Student: How does a binder grip a site where lysines and arginines surround a tryptophan and a tyrosine? The target is 2,4-dihydroxyhept-2-ene-1,7-dioic acid aldolase from the Patescibacteria group, possibly just one domain, and the binder is an 87-residue minibinder.

Target: MEGAQFDRWNDKKKVINFEGSYPHFLQGQIWWAQLGQNIATEVTGKGKDFLRPVVVVQRVYGNACLAVPLTTIQRRGDYYFSFNDLKGSAQYALLAQVRYLDGKRLKYQRSDIKKDDLGRLQDALCALIKK

Starting binder: SVFQKMIPLLKEVLALVKAGSKDVEKKKDIVHSTMDLAVDNDEAYDPENLDMMLALLRLIGKDSPKELQMQIDIIESLIERVEEALQ

Co-folded model of the target and the binder:
Amino acid sequence: MEGAQFDRWNDKKKVINFEGSYPHFLQGQIWWAQLGQNIATEVTGKGKDFLRPVVVVQRVYGNACLAVPLTTIQRRGDYYFSFNDLKGSAQYALLAQVRYLDGKRLKYQRSDIKKDDLGRLQDALCALIKK
Amino acid sequence: SVFQKMIPLLKEVLALVKAGSKDVEKKKDIVHSTMDLAVDNDEAYDPENLDMMLALLRLIGKDSPKELQMQIDIIESLIERVEEALQ
């Protein structure tokens, strides 16, 4: 039942909040993050840990970040930023779904975005906000 | 199909582990690509498969005979599950 997925996420949130620990993370890293079960068009994490990859766009408050979710499904237009990961595989950043994440949500460090691509991603995010 | 794309990736990482490859980053990159397919395609999604791939990521780079066997066991189980779902 679809309602059960929301209940499991609620239980997982309690574990993350009370028992989670802070990894060491930096701007420009790509992490598997626990995004959870979310509403309608909001991107949802998958698996028992509700995971999806994100780019850490900026660190805030020492132990949190602004992060942009990624997909490998091709996307076009102003709401998306396209880049190649370090292996040369296409990635698409969901700029409109940028969000604050506490560092406890960052489960597994995956890779890095290239420094030039990070700058371009940040520029695209700012341009979206200023429209 | 997405399962057809996952199988060669899983077989590639299995071959690297069985060969004793020291290229930890290549093995992890293959697993990450396989996880992307599972996360981005609902028909390929099985929560157990994603958990197994995360467990595999934590084992890659560990070289004891027991840890290498655990890596092999996980990858072979993933291949079986994906092949069964493909049929």

Tutor: Charged groups need partners or water, while rings offer surfaces for packing. Every structure and outcome here is a computer prediction, not a measurement.

Student: In the first round, D to E at position 42 alters a binder loop residue salt-bridged to target K46. What does that do to affinity?

Tutor: Lowers it, the prediction says. The bridge survives, but binder V39 loses its backbone hydrogen bond to K46. Perhaps the longer side chain shifts the loop.

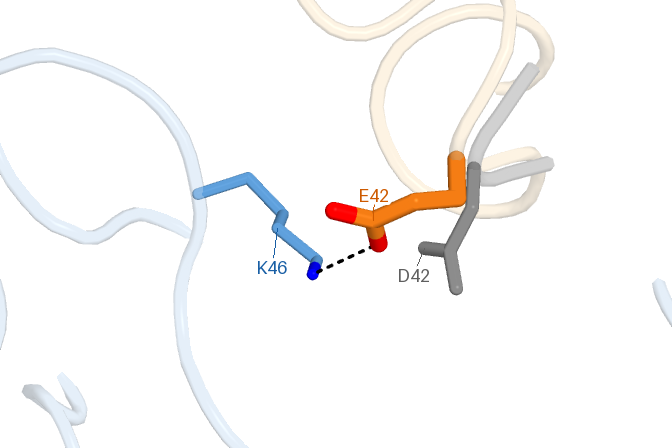
D to E at position 42 beside target K46, with old side chains gray, new ones orange and target residues blue throughout the close-ups. Each close-up shows one of several predicted models, with close polar atoms joined by dashes; the description keeps to bonds found in a majority of the models.

Student: Take A to K at position 15, R to K at 58 and L to R at 68. Only R58 lies near the target, by its similarly charged K107. Can this out-bind the running best?

Tutor: No, it is predicted to fall short. K58 grazes target Y108 and the others make no lasting contact, leaving the loss unexplained.

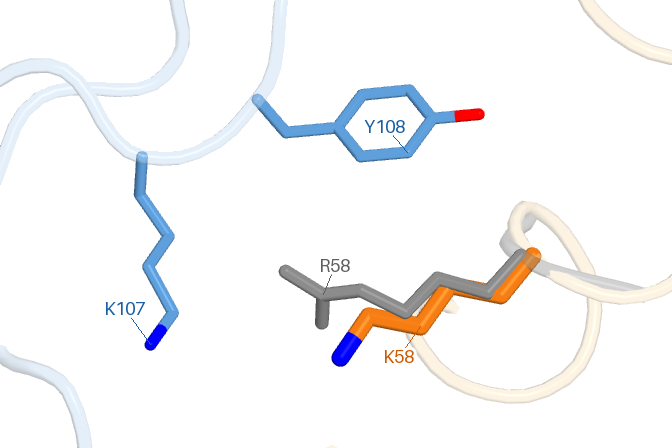
R to K at position 58, with target K107 and Y108.

Student: Assess D to S at position 51, R to N at 58 and L to D at 86. D51 packs against target K48 and hydrogen-bonds to its backbone, but sits near acidic D49. R58 neighbors K107, and L86 has no stable contact.

Tutor: Likely to gain affinity, so this becomes the running best. S51 and N58 touch the target lightly, D86 stays clear, and binder E48 now packs against target K48. Removing two like-charge pairings may help, though no substitution is isolated.

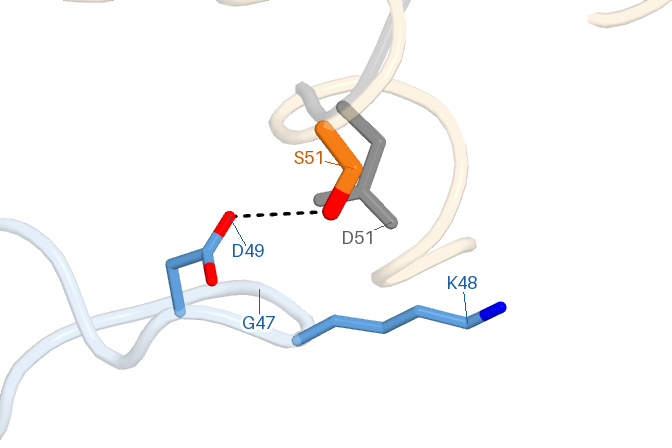
D to S at position 51, with target G47, K48 and D49.

Student: Do M to D at position 35 and D to Q at 40 help or hurt? In helix 2, M35 rests on target W32, while D40 bridges to R52, hydrogen-bonds to T71 and T72, and touches I73.

Tutor: They hurt badly in the prediction, leaving no reliable pose. Putting charge against a ring or neutralizing arginine's partner could each be responsible.

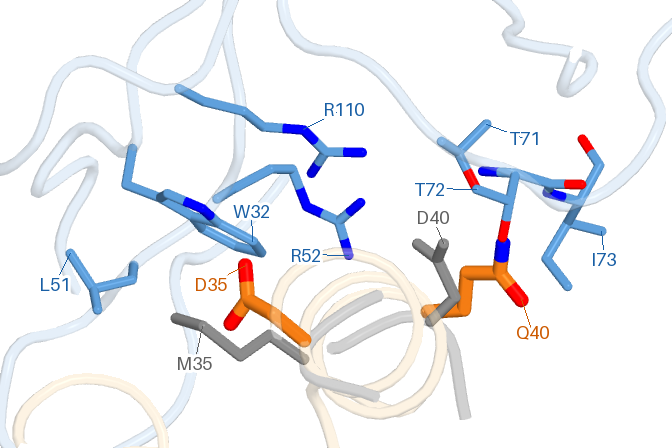
D to Q at position 40 and M to D at 35, overlaid on the earlier pose by target W32, R52, T71 and T72.

Student: Tell me what D to E at position 73 does. It sits in helix 4, without steady target contact.

Tutor: It leaves predicted affinity about unchanged and is not kept. E73 retains the charge and also stays off the interface.

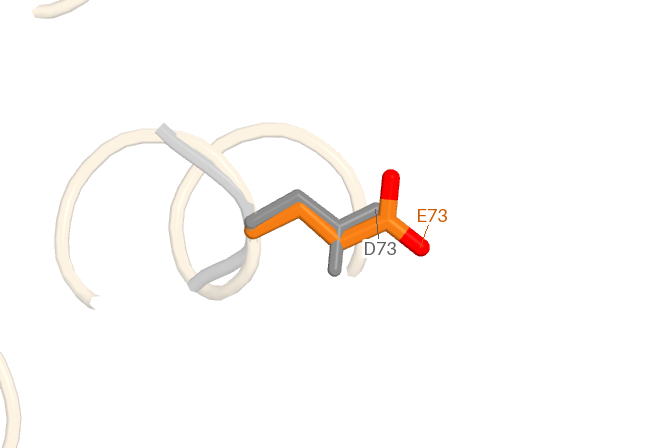
D to E at position 73, with no target residue near enough to draw.

Student: Can A to K at position 15 with S to K at 33 out-bind the running best? Neither old residue consistently touches the target.

Tutor: Yes, it is predicted to, and both carry forward. K33 brushes target S89 and K15 has no steady partner, so contacts explain little.

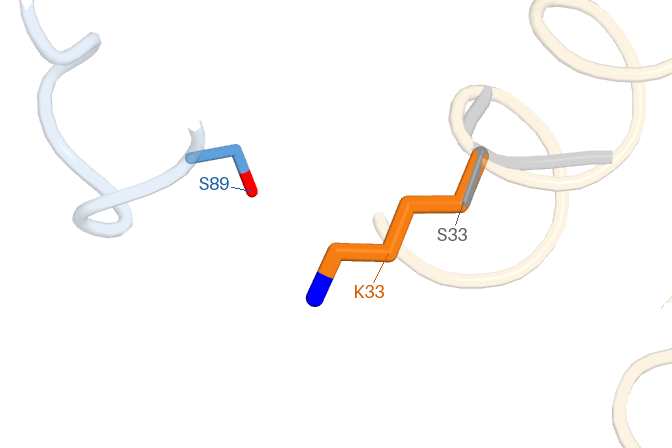
S to K at position 33, with target S89.

Student: Assess D to F at position 29, K to R at 33 and P to T at 47. The old residues touch target K87, S89 and G47, respectively.

Tutor: Likely to lose affinity. F29 still meets K87, T47 bonds backbone to backbone with K48, and R33 bonds to D85 and S89. But R33 also approaches target R110, and binder Y45 loses its bond to G47, which may outweigh the gains.

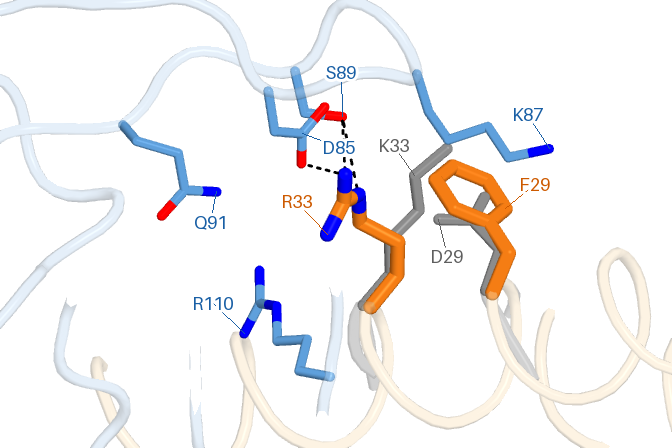
K to R at position 33 and D to F at 29, with target D85, K87, S89 and R110.

Student: Does K to Y at position 33 alone, replacing that light touch on S89, help or hurt?

Tutor: It is predicted to hurt greatly. Yet Y33 hydrogen-bonds to target D85 and packs against S89, while binder D29 gains a bridge to K87. The contacts don't account for this.

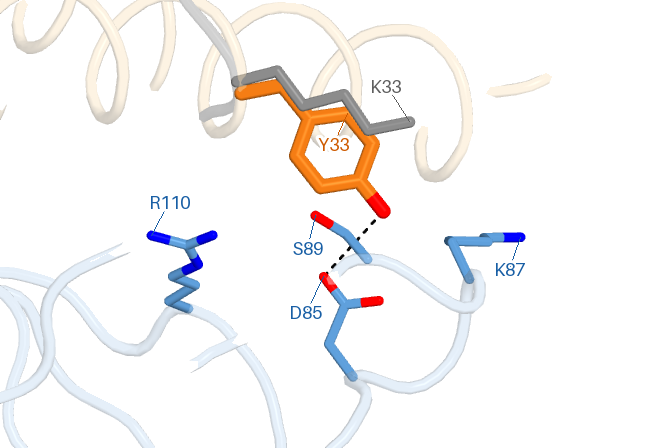
K to Y at position 33, with target D85, K87, S89 and R110.

Student: What about E to W at position 25, K to E at 33 and D to Y at 42? E25 and K33 skim target K87 and S89, and D42 bridges to K46.

Tutor: They sharply lower predicted affinity, and the binder's placement becomes uncertain. Removing acids beside two lysines might contribute, as might the charge reversal.

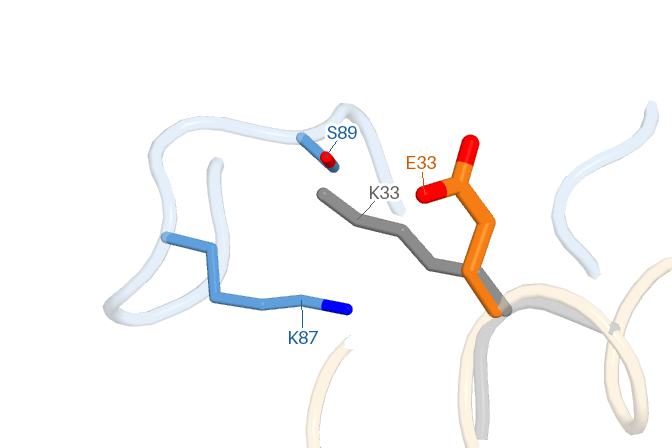
K to E at position 33, with target K87 and S89.

Student: Can H to M at position 32, S to P at 51 and L to E at 54 beat the running best? H32 hydrogen-bonds to target W32 and lies against Y108 and R110. S51 bonds to D49, and L54 rests on K107 and Y108.

Tutor: No, the prediction falls far short, with no trustworthy pose. Methionine cannot replace histidine's ring hydrogen bonding, and proline may distort helix 3, but blame cannot be apportioned.

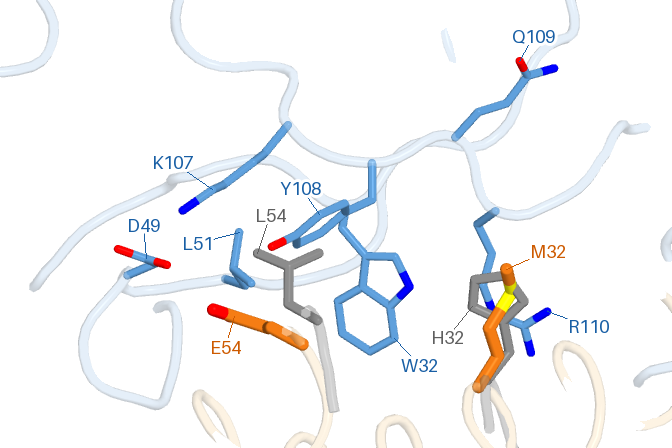
L to E at position 54 and H to M at 32, with target W32, K107, Y108 and R110.

Student: Assess N to L at position 49, a helix 3 residue with no regular target contact.

Tutor: Likely to gain affinity, giving a new running best. L49 has no partner either, but binder E25 bridges to target K87, and the backbones of A38 and N41 bond to K46. D42 and Y45 lose their K46 contacts, and Y45 its G47 bond. Leucine may favor the helix and thereby reposition the preceding loop.

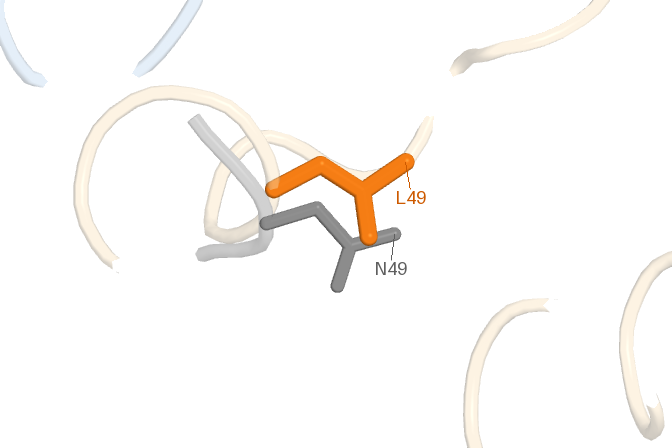
N to L at position 49, with no target residue near enough to draw.

Student: Do E to Q at position 25, K to F at 28 and D to Y at 36 help or hurt? E25 pairs with target K87, K28 hydrogen-bonds to Y108, and D36 bridges to R110 and touches T72.

Tutor: They hurt severely by prediction, and no dependable pose emerges. Removing three polar anchors together is the probable cause.

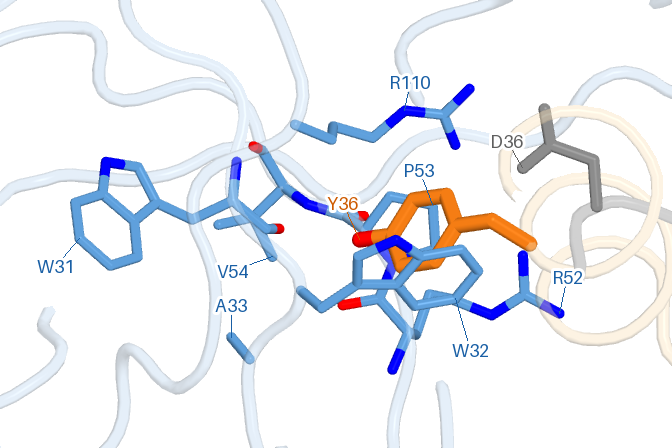
D to Y at position 36, overlaid on the earlier pose by target W32, R52 and R110.

Student: Tell me the effect of A to L at position 38, S to L at 51 and L to E at 54. A38's backbone bonds to target K46, S51 contacts K48 and D49, and L54 lies against K107 and Y108.

Tutor: They lower predicted affinity. E54 bonds to K107 and Y108 but approaches acidic D49. Binder L38 loses contact, L51 hardly touches, and E25 and K28 lose their bonds. New salt bridges, including ones from K33 and D42, apparently fail to compensate.

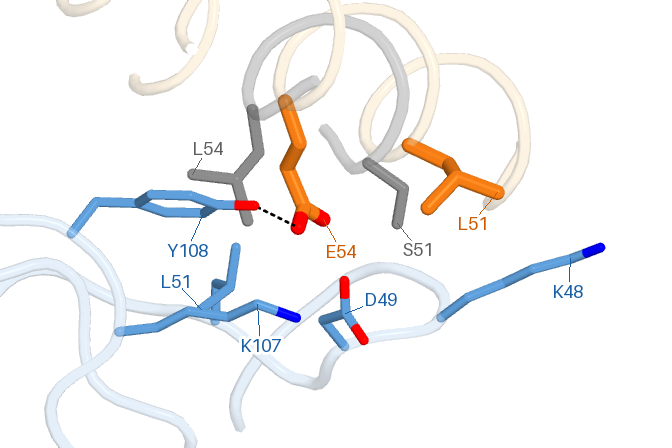
L to E at position 54 and S to L at 51, with target K48, D49, K107 and Y108.

Student: Can S to D at position 51, changing the residue that touches target K48 and bonds to D49, out-bind the running best?

Tutor: No, it roughly ties in the prediction, so serine stays. D51 bridges to K48 but sits near D49, and the effects may cancel. This cautions against crediting serine alone for the third round.

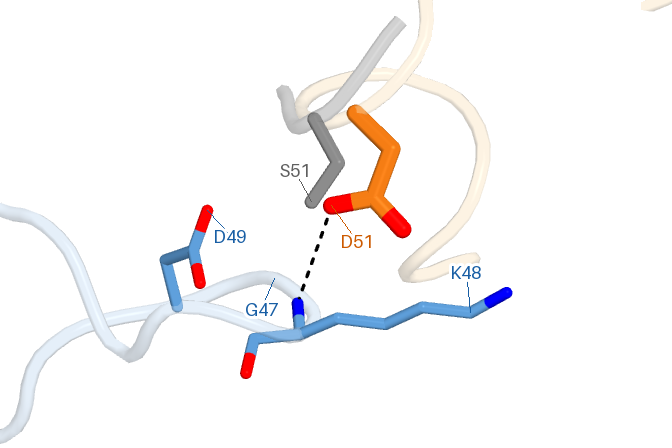
S to D at position 51, with target G47, K48 and D49.

Student: Assess E to F at position 25, A to P at 38 and P to D at 47. E25 bridges to target K87, and the others bond through their backbones to K46 and K48, respectively.

Tutor: Likely to lose a great deal of affinity. D47 keeps its backbone bond, but F25 loses contact, P38 only grazes K46, and binder A44 loses its K46 bond. Proline may disrupt helix 2.

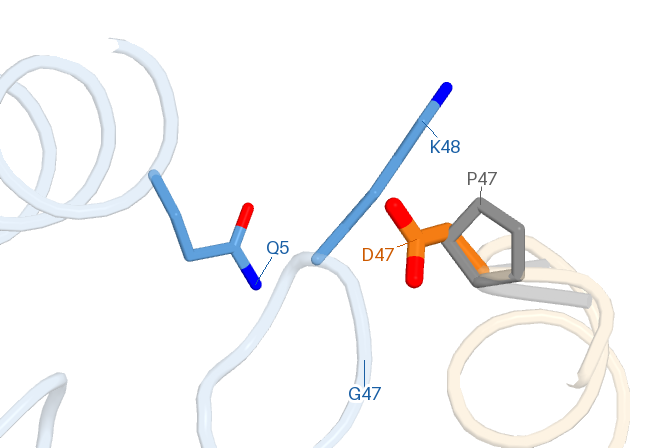
P to D at position 47, with target Q5, G47 and K48.

Student: Do D to N at position 36, D to E at 40 and L to Y at 57 help or hurt? The aspartates pair with target R110 and R52, and L57 rests on Y108.

Tutor: They are predicted to hurt heavily, leaving the pose unresolved. N36 lacks the charge, while E40 and Y57 may be too large.

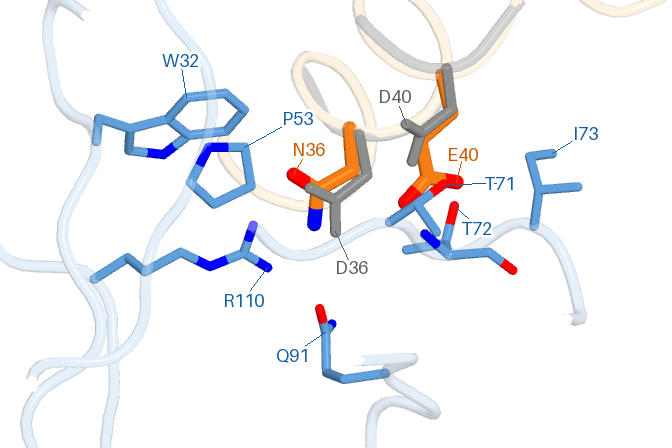
D to E at position 40 and D to N at 36, overlaid on the earlier pose by target T71, T72, I73 and R110.

Student: What does K to D at position 28 do? The lysine hydrogen-bonds to target Y108.

Tutor: It lowers predicted affinity steeply. D28 scarcely reaches Y108, suggesting that lysine's length, charge or both matter.

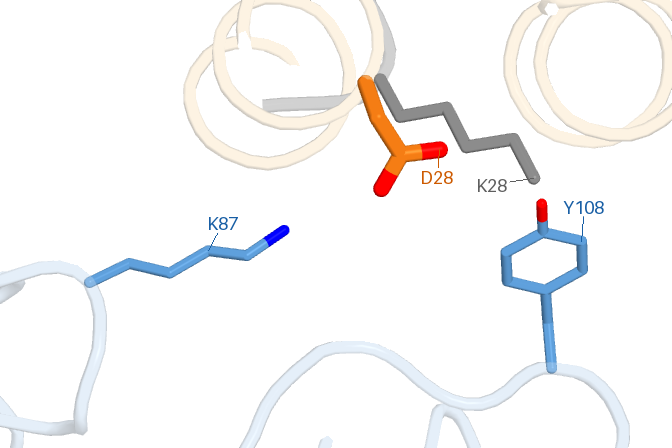
K to D at position 28, with target K87 and Y108.

Student: Can D to T at position 40, L to F at 50 and L to H at 54 beat the running best? D40 holds target R52, T71 and T72, L50 lies against K46, and L54 against K107 and Y108.

Tutor: No, it is predicted to fall far short, without a credible pose. Threonine cannot make the salt bridge, though either new ring could also interfere.

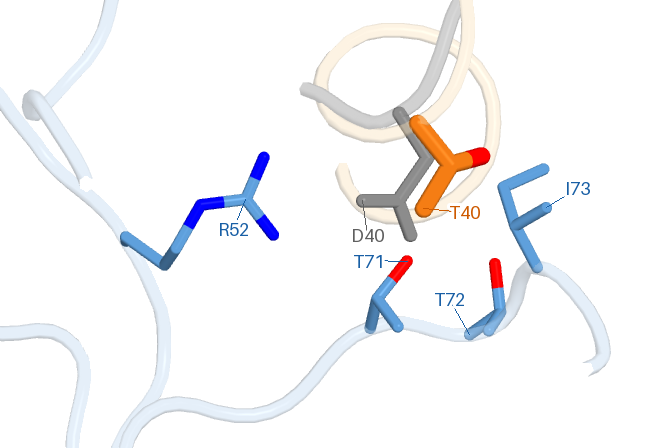
D to T at position 40, overlaid on the earlier pose by target R52, T71, T72 and I73.

Student: Which design is best overall, and what does this target want?

Tutor: The one from round eleven, predicted to bind far better than the start, with a confidently modelled interface. It carries K15, K33, L49, S51, N58 and D86.

Final binder: SVFQKMIPLLKEVLKLVKAGSKDVEKKKDIVHKTMDLAVDNDEAYDPELLSMMLALLNLIGKDSPKELQMQIDIIESLIERVEEADQ

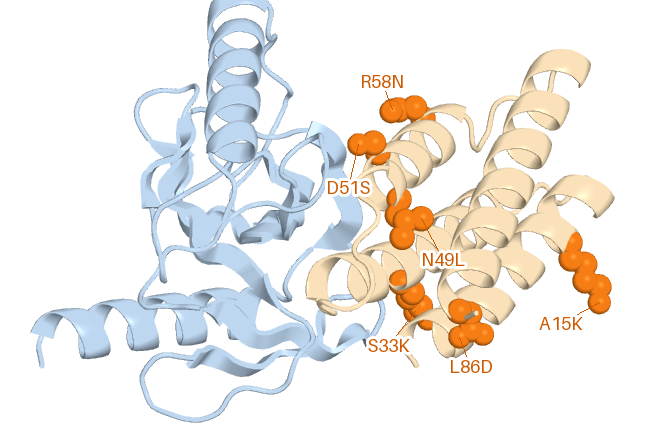
The final complex, with the target pale blue, the binder pale orange and side chains changed from the start as orange spheres.

Tutor: The predictions favor acids on helix 2: D40 for target R52, T71 and T72, D36 for R110, and E25 for K87. Binder H32, M35 and V39 cover target W32, while long, basic K28 reaches Y108. On helix 3, they favor leucine at 54 and 57 against Y108, at 50 against K46, and at 49 off the interface. Position 51 accepts serine or aspartate, and the backbone from 38 to 47 supplies hydrogen bonds to target K46 and K48.

The clearest things to avoid are aspartate at 28, tyrosine at 33 and glutamate at 42, each unfavorable alone. Replacing D36 or D40, or adding helix prolines, also looks risky, though those changes only come in combinations.